# Side-chain changes in a minibinder against a Caudoviricetes coil containing protein

The target is a coil containing protein from unclassified Caudoviricetes, possibly a single domain of it.

Target sequence: MKHKHYDMIVAKAANMDLVVFQVDPNGKNKVWSEYYCEEDGDFPLFYQNCNYFLCLPQHKEACLHWLNGGAIESNETKSWVEVDSLELCTSHWYEGHFFMHEHEEFRIKPKKEKRWIAFNHENGNVFGTYSSEFNCKRAWPNLQTLEIEVEVSPQAN

Starting binder sequence: SDEERAEILRIIEEAEAAIAYLRRRNARVFEEIQRLPPSSEDRQDEVRLFRRILRRIEDPEKHLRKLLREL

Predicted complex (target, then binder):
Amino acid sequence: MKHKHYDMIVAKAANMDLVVFQVDPNGKNKVWSEYYCEEDGDFPLFYQNCNYFLCLPQHKEACLHWLNGGAIESNETKSWVEVDSLELCTSHWYEGHFFMHEHEEFRIKPKKEKRWIAFNHENGNVFGTYSSEFNCKRAWPNLQTLEIEVEVSPQAN
Amino acid sequence: SDEERAEILRIIEEAEAAIAYLRRRNARVFEEIQRLPPSSEDRQDEVRLFRRILRRIEDPEKHLRKLLREL
């Protein structure tokens, strides 16, 4: 009888650089986290009552975000496009999973937030940015206030 | 066991859904290729995307074939 996590155990043994994620499915918060061994070169413990997932090191941040229900994007030649969970074949790890693909590019989907700038029509100067329209108008009461959309790193929140 | 077999069947269904989704998506990419001018940079970009999605299908298909043999 093969170990429940046999395929992941073999893959990790074949490539010790793979990142290992762990979750206790019976835990209160069910949050995936990176599994760290105490010593470099140690082999992770794969408990049968826990769930695990592996990825290449370059995919660590996107994979963890996705495991915890976050949205990710793939670089599709011209643009970053949100990845549907179905596209990733997603609830079961296997050796050919997209997070095992060296040539894929993934990122955490950026948040888009409103910001405000003040524009001086006479000289073209721009001032800002402000996170509230009120503060922008208060700082520059005689200039045109313009709303813009910016990408914000999810970790900057 | 009956539980192991049921889990394998769920994984097969997920893999089949992923392959079907990717093939439908790639059919739309192919239609865009047909619409774009033959020498345009946009058309060449769509051709590269088409090939990339085909490679994304290959590994779920291999996984599906393996799972079906184990039933």

Nothing here is measured: all structures and effects on binding are computed predictions.

1. The first mutant of the starting design, our initial baseline, carries R25→N and L49→S. Binder R25, in helix 1, forms salt bridges with target E76 and E87, while L49, in helix 2, rests against target E76. With these changes, the modelled complex seems far more loosely bound. No reliable pose emerges, and both are discarded. Losing a positive charge between two acidic residues is a likely cause, although the serine may contribute.

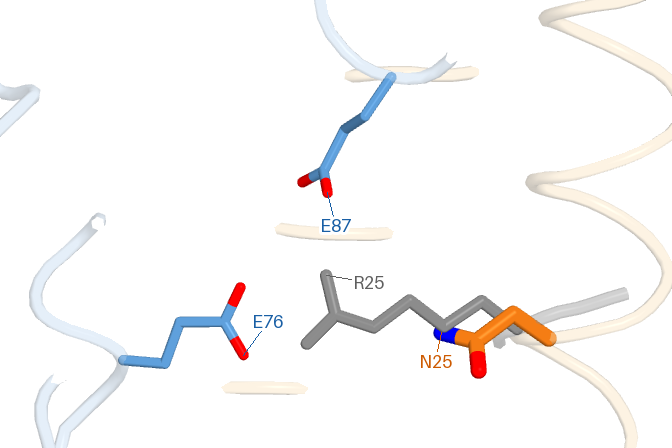
R25→N overlaid on the baseline pose near target E76 and E87, with the old side chain gray, the new one orange and target residues blue. In every panel, a dashed line is a polar contact in that particular model; only those that persist from model to model count as bonds in the text.

2. R52→L and R56→L replace two arginines in helix 2. Binder R52 hydrogen-bonds to the backbone of target N75; R56 pairs with target E76, E87 and E104, hydrogen-bonds to S74 and touches F98. Swapped into the baseline, the changes are predicted to impair binding severely. The binder cannot be placed with confidence, so the arginines stay. Leucine supplies neither charge nor side-chain hydrogen bonds, which probably suits this acidic surface poorly.

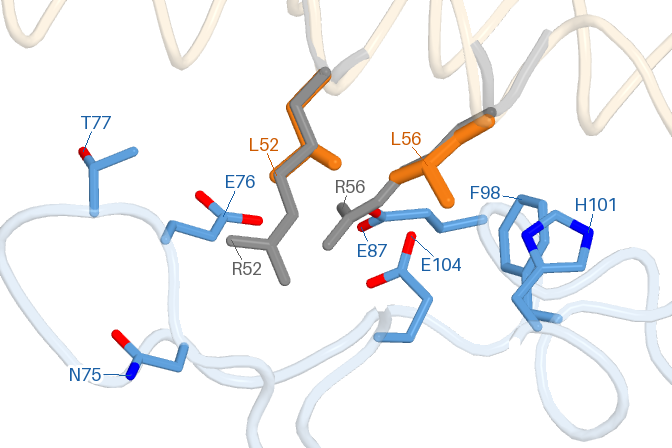
R52→L and R56→L overlaid on the baseline pose near target N75, E76, E87, F98 and E104.

3. R48→K and L49→Y alter neighbours in helix 2 that graze target T77 and lie against target E76, respectively. This mutant's predicted binding is on par with the baseline's, and neither change is kept. Binder K48 finds no steady partner, while Y49 takes over the contact with target E76. The larger ring seems to fit without adding anything.

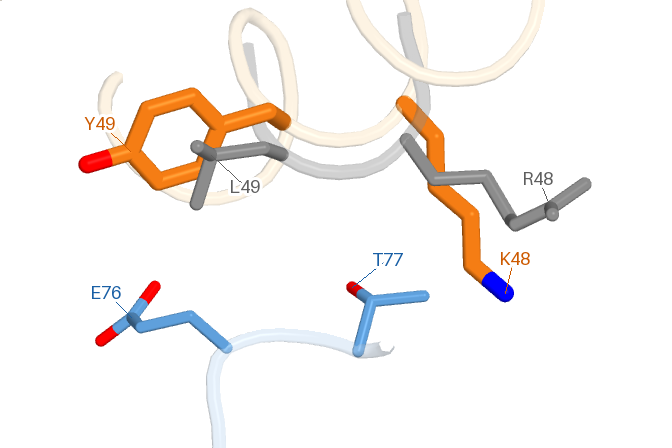
R48→K and L49→Y beside target E76 and T77.

4. R25→K exchanges the helix 1 arginine that bridges target E76 and E87 for another cation. Modelling suggests that the binder gains affinity, and this mutant becomes the baseline. Lysine keeps both salt bridges. Its compact charged tip may sit better between the carboxylates, but the contacts alone do not explain the gain.

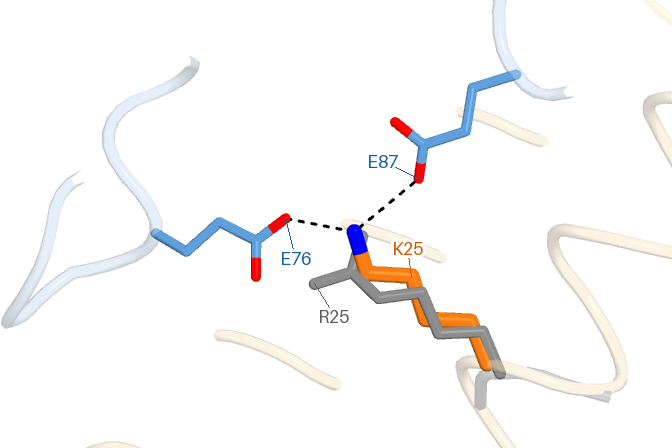
R25→K beside target E76 and E87.

5. E46→H changes a helix 2 glutamate that has no steady contact with the target. The binder carrying it matches the baseline in predicted binding, so it is not adopted. Binder H46 and L49 now touch target T77, and binder E41 pairs with target K78, while binder D45 loses its contact with that lysine. These shifts may offset one another.

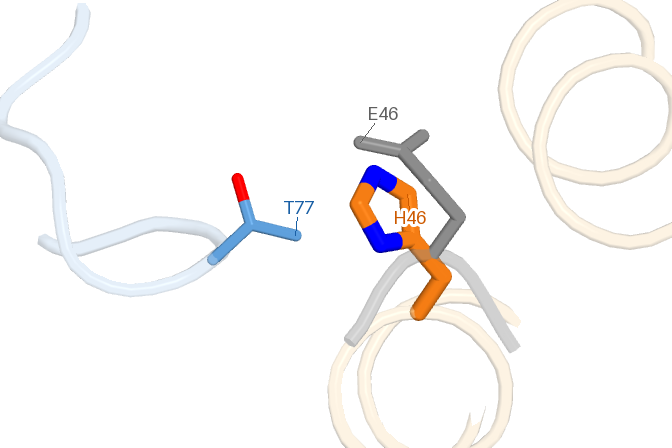
E46→H beside target T77.

6. L49→N and K66→R both lie in helix 2, where the leucine rests on target E76 and the lysine just reaches target D7. With these changes, the binder's computed hold is essentially unchanged, and the baseline stands. Binder R66 forms a salt bridge with target D7, and binder D45 gains contacts with target T77, but the new asparagine only brushes target E76 and T77. New polar interactions may compensate for reduced packing.

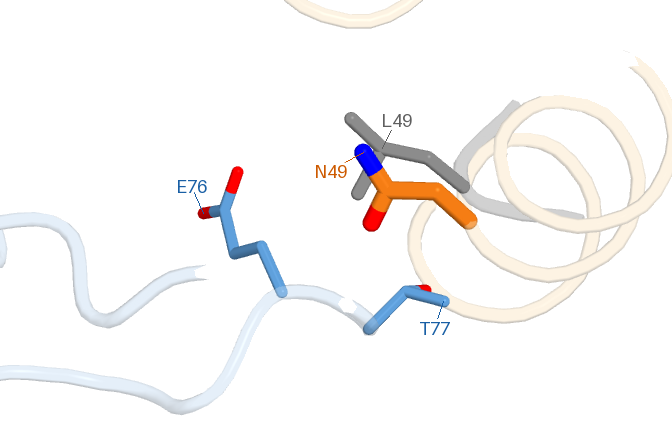
L49→N beside target E76 and T77.

7. E14→L replaces a helix 1 glutamate that lies against target C89 and S91 and hydrogen-bonds to the backbone and side chains of target T90 and S91. With leucine here, the modelled complex seems much more loosely bound. It has no dependable pose, and the change is dropped. This target loop probably needs a hydrogen-bond acceptor, which a hydrocarbon side chain cannot provide.

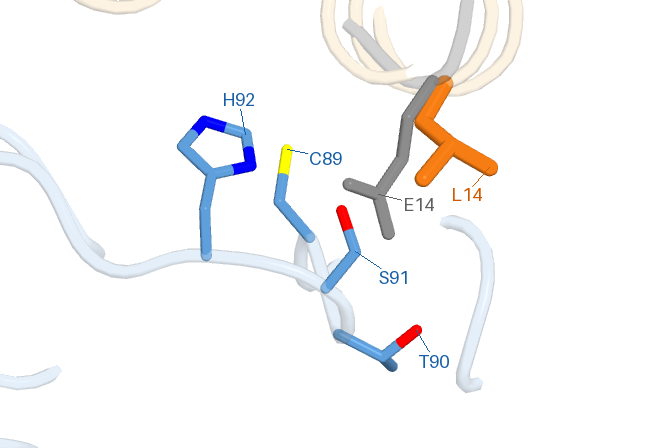
E14→L overlaid on the baseline pose near target C89, T90, S91 and H92.

8. A15→T in helix 1 and P60→F in helix 2 replace residues that skim target C89 and Y94, respectively. Swapped into the baseline, the pair boosts predicted binding, and both are carried forward. Binder F60 settles against target C89 and Y94, while T15 has no steady contact. Target E104 trades its salt bridge from binder R56 to R52; binder R56 also loses target E76, and binder E14 loses its bond to the backbone of target S91. Added packing could help, as could removing a proline from a helix, but neither change is tested alone.

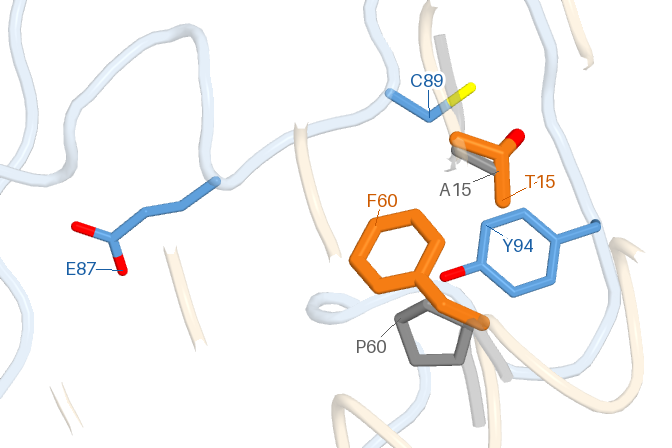
A15→T and P60→F beside target E87, C89 and Y94.

9. Y21→F and H63→Y change one ring on each helix. Binder Y21 lies across target D84, L86 and E87, and binder H63 against target H92 and Y94. This mutant's binding is computed to be level with the baseline's, so neither change is retained. Binder F21 keeps the same partners, suggesting that the hydroxyl is dispensable, while Y63 touches only target Y94.

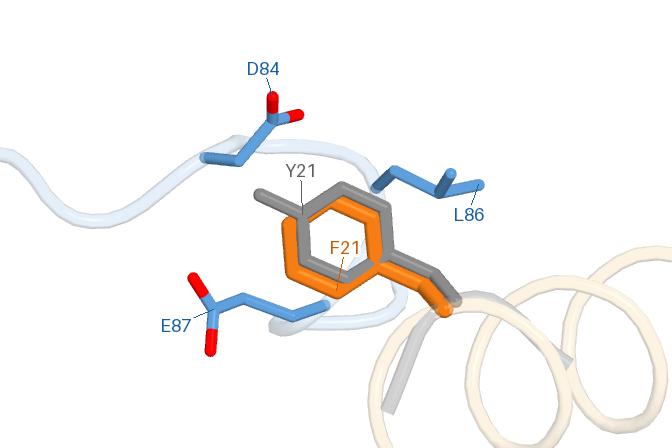
Y21→F beside target D84, L86 and E87.

10. E14→Y and A18→Y put two tyrosines on helix 1. In the baseline, binder E14 touches target C89 and hydrogen-bonds to T90, while binder A18 grazes target L86. Modelling suggests a large loss of affinity, and the pair is rejected. No trustworthy pose remains to inspect, but both the missing carboxylate and crowding by the rings are plausible causes.

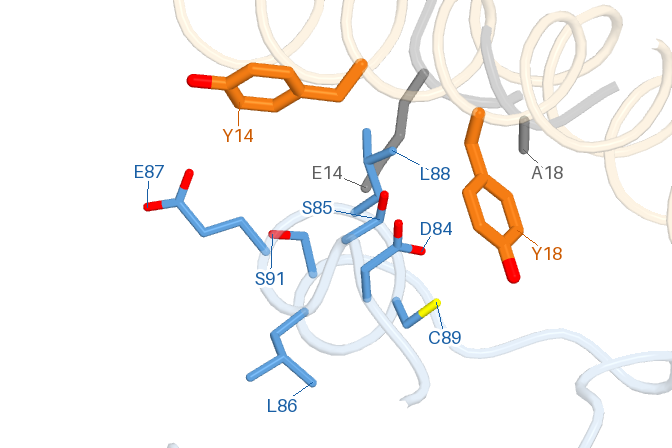
E14→Y and A18→Y beside target L86, E87, C89 and S91.

11. A18→F changes only the helix 1 alanine that grazes target L86. The binder carrying it is predicted to underperform the baseline by a wide margin, so alanine stays. The pose is again uncertain. A ring probably cannot fit between the helix and the target here: a residue with little contact may still need to be small.

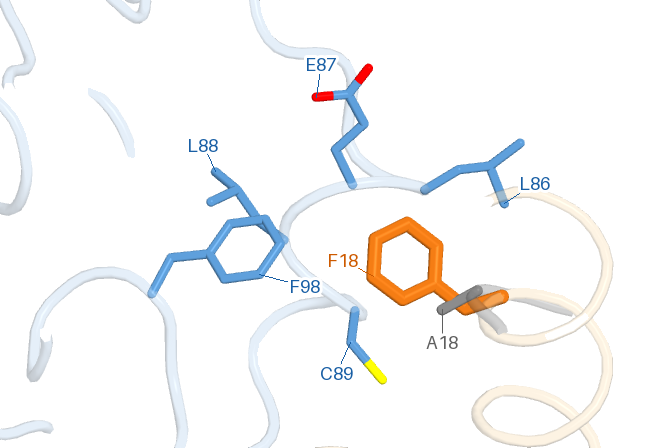
A18→F beside target L86, E87, L88, C89 and F98.

12. E46→H returns, now on a baseline containing T15 and F60, where the helix 2 glutamate still lacks a steady partner. With this change, the binder's predicted hold tightens, and the mutant becomes the baseline. As in mutant 5, binder H46 meets target T77 and binder E41 pairs with target K78. This time no contact is lost, and binder R52 gains a hydrogen bond to the backbone of target E76. That may be why the same change fares differently in a new background.

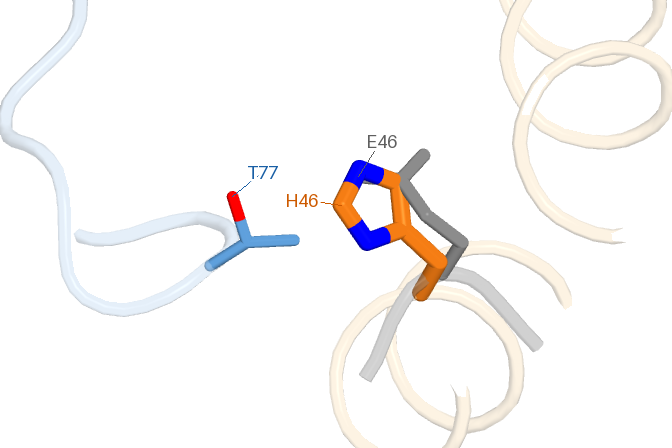
E46→H beside target T77.

13. L54→A and F60→A shorten two helix 2 side chains. Binder L54 has no steady target contact, whereas F60 rests against target C89 and Y94. With both alanines, the modelled complex seems more tightly bound, and both join the baseline. Binder A54 remains without a partner and A60 only skims target Y94, so the contacts do not explain the gain. The ring appears unnecessary, which would fit proline removal having helped in mutant 8.

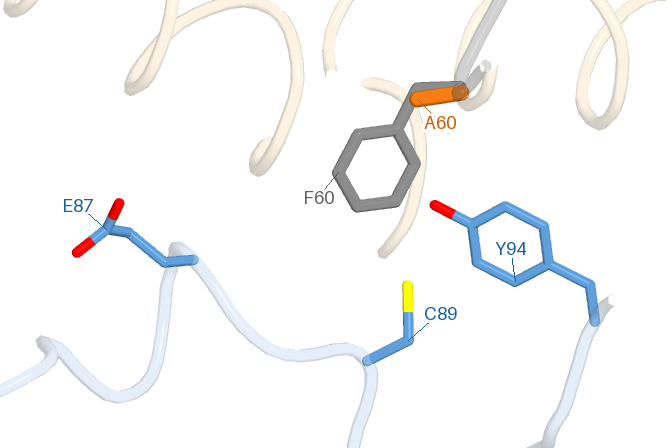
F60→A beside target E87, C89 and Y94.

14. E41→F and H46→N replace the helix 2 residues that pair with target K78 and lean on target T77, respectively. Swapped into the baseline, they greatly impair predicted binding and are discarded. Neither new residue holds a steady contact. Binder D45 and L49 also lose target T77, and binder R52 loses its bond to target N75, although binder R56 regains target E76. The pair seems to loosen helix 2 from this loop.

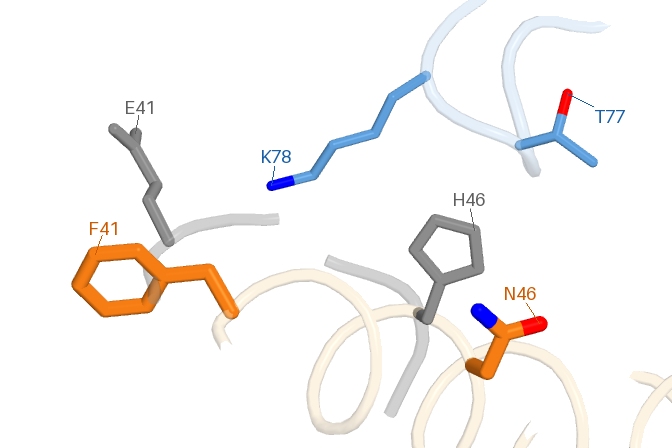
E41→F and H46→N beside target T77 and K78.

15. I11→Q and T15→V lie in helix 1, where the isoleucine rests on target H92 and the threonine now brushes target C89. This mutant's expected binding is on par with that of the baseline, which stays. Binder Q11 still meets target H92, and binder V15 grazes target C89 and H92. Binder E14 gains a hydrogen bond to target H92 and binder D59 packs against target H101, but binder R56 loses its bond to the backbone of target E87, perhaps an even trade.

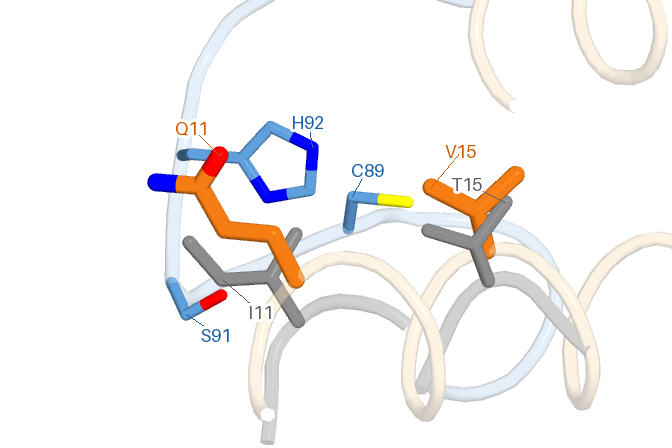
I11→Q and T15→V beside target C89, S91 and H92.

16. K25→R and H46→F alter the helix 1 lysine bridging target E76 and E87 and the helix 2 histidine on target T77. Modelling suggests that the binder loses affinity, so neither is kept. Both new residues retain those partners, but packing is lost between binder D45 and target K78, and between binder R52 and target E104. The result agrees with the preference for lysine in mutant 4, though phenylalanine may share the blame.

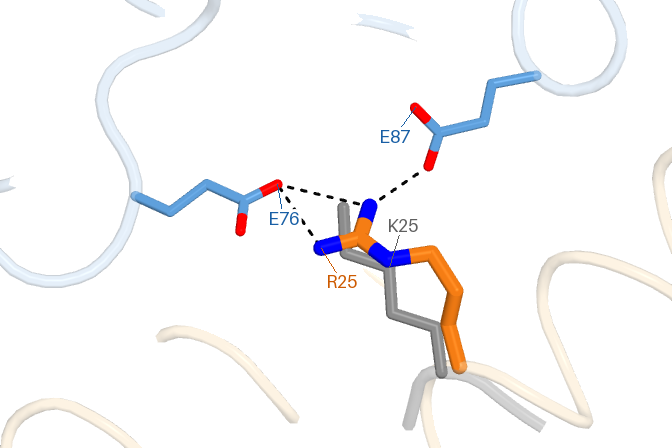
K25→R beside target E76 and E87.

17. Y21→T replaces the helix 1 ring spanning target D84, L86 and E87. The binder carrying it underperforms the baseline in predicted binding, and tyrosine stays. Threonine reaches only target L86, and binder R52 and R56 lose packing against target E104 and H101, respectively. Since phenylalanine is tolerated here, the breadth of the ring is probably what matters.

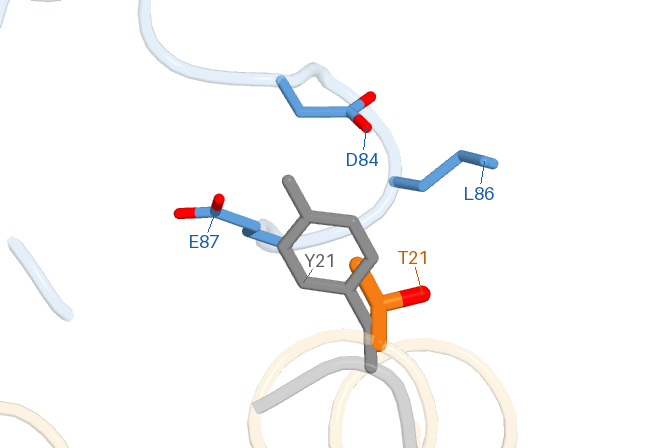
Y21→T beside target D84, L86 and E87.

18. I11→L moves the branch point of the helix 1 side chain resting on target H92. With this change, the binder's modelled hold is about the same, and isoleucine is retained. Leucine keeps the contact, and binder E14 gains a hydrogen bond to target H92. As in mutant 15, that extra bond brings no evident advantage.

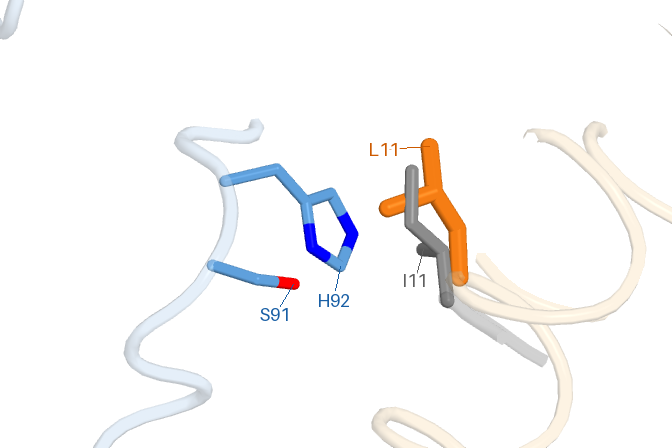
I11→L beside target S91 and H92.

The best design is mutant 13, which is predicted to bind far better than the start, with a confidently modelled interface. Its net changes are A15→T, R25→K, E46→H, L54→A and P60→A.

Final binder sequence: SDEERAEILRIIEETEAAIAYLRRKNARVFEEIQRLPPSSEDRQDHVRLFRRIARRIEDAEKHLRKLLREL

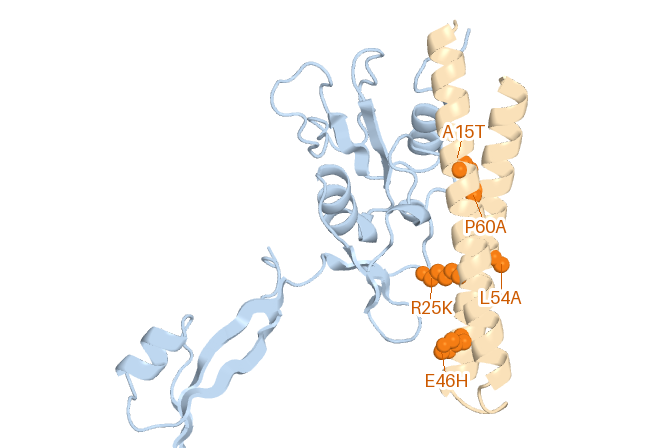
The whole final complex, with the target pale blue, the binder pale orange and side chains that differ from the start as orange spheres.

The predictions favor a binder that meets the target's acidic E76, E87 and E104 with positive charge: lysine at position 25 and arginines at 52 and 56. On helix 1, they favor glutamate at 14 to hydrogen-bond with target T90 and S91, a small residue at 18, and an aromatic ring at 21 across target D84, L86 and E87. On helix 2, binder E41, D45 and H46 hold target T77 and K78, while binder D59, H63 and K66 extend the interface to target H101, Y94 and D7, respectively.

Binder positions 11 and 49 accept varied side chains, and alanine suffices at 60. The changes to avoid are those that accompany weaker predicted binding: removing the central positive charges, replacing the carboxylate at 14, putting a ring at 18, shrinking 21, or giving up E41 and H46 together.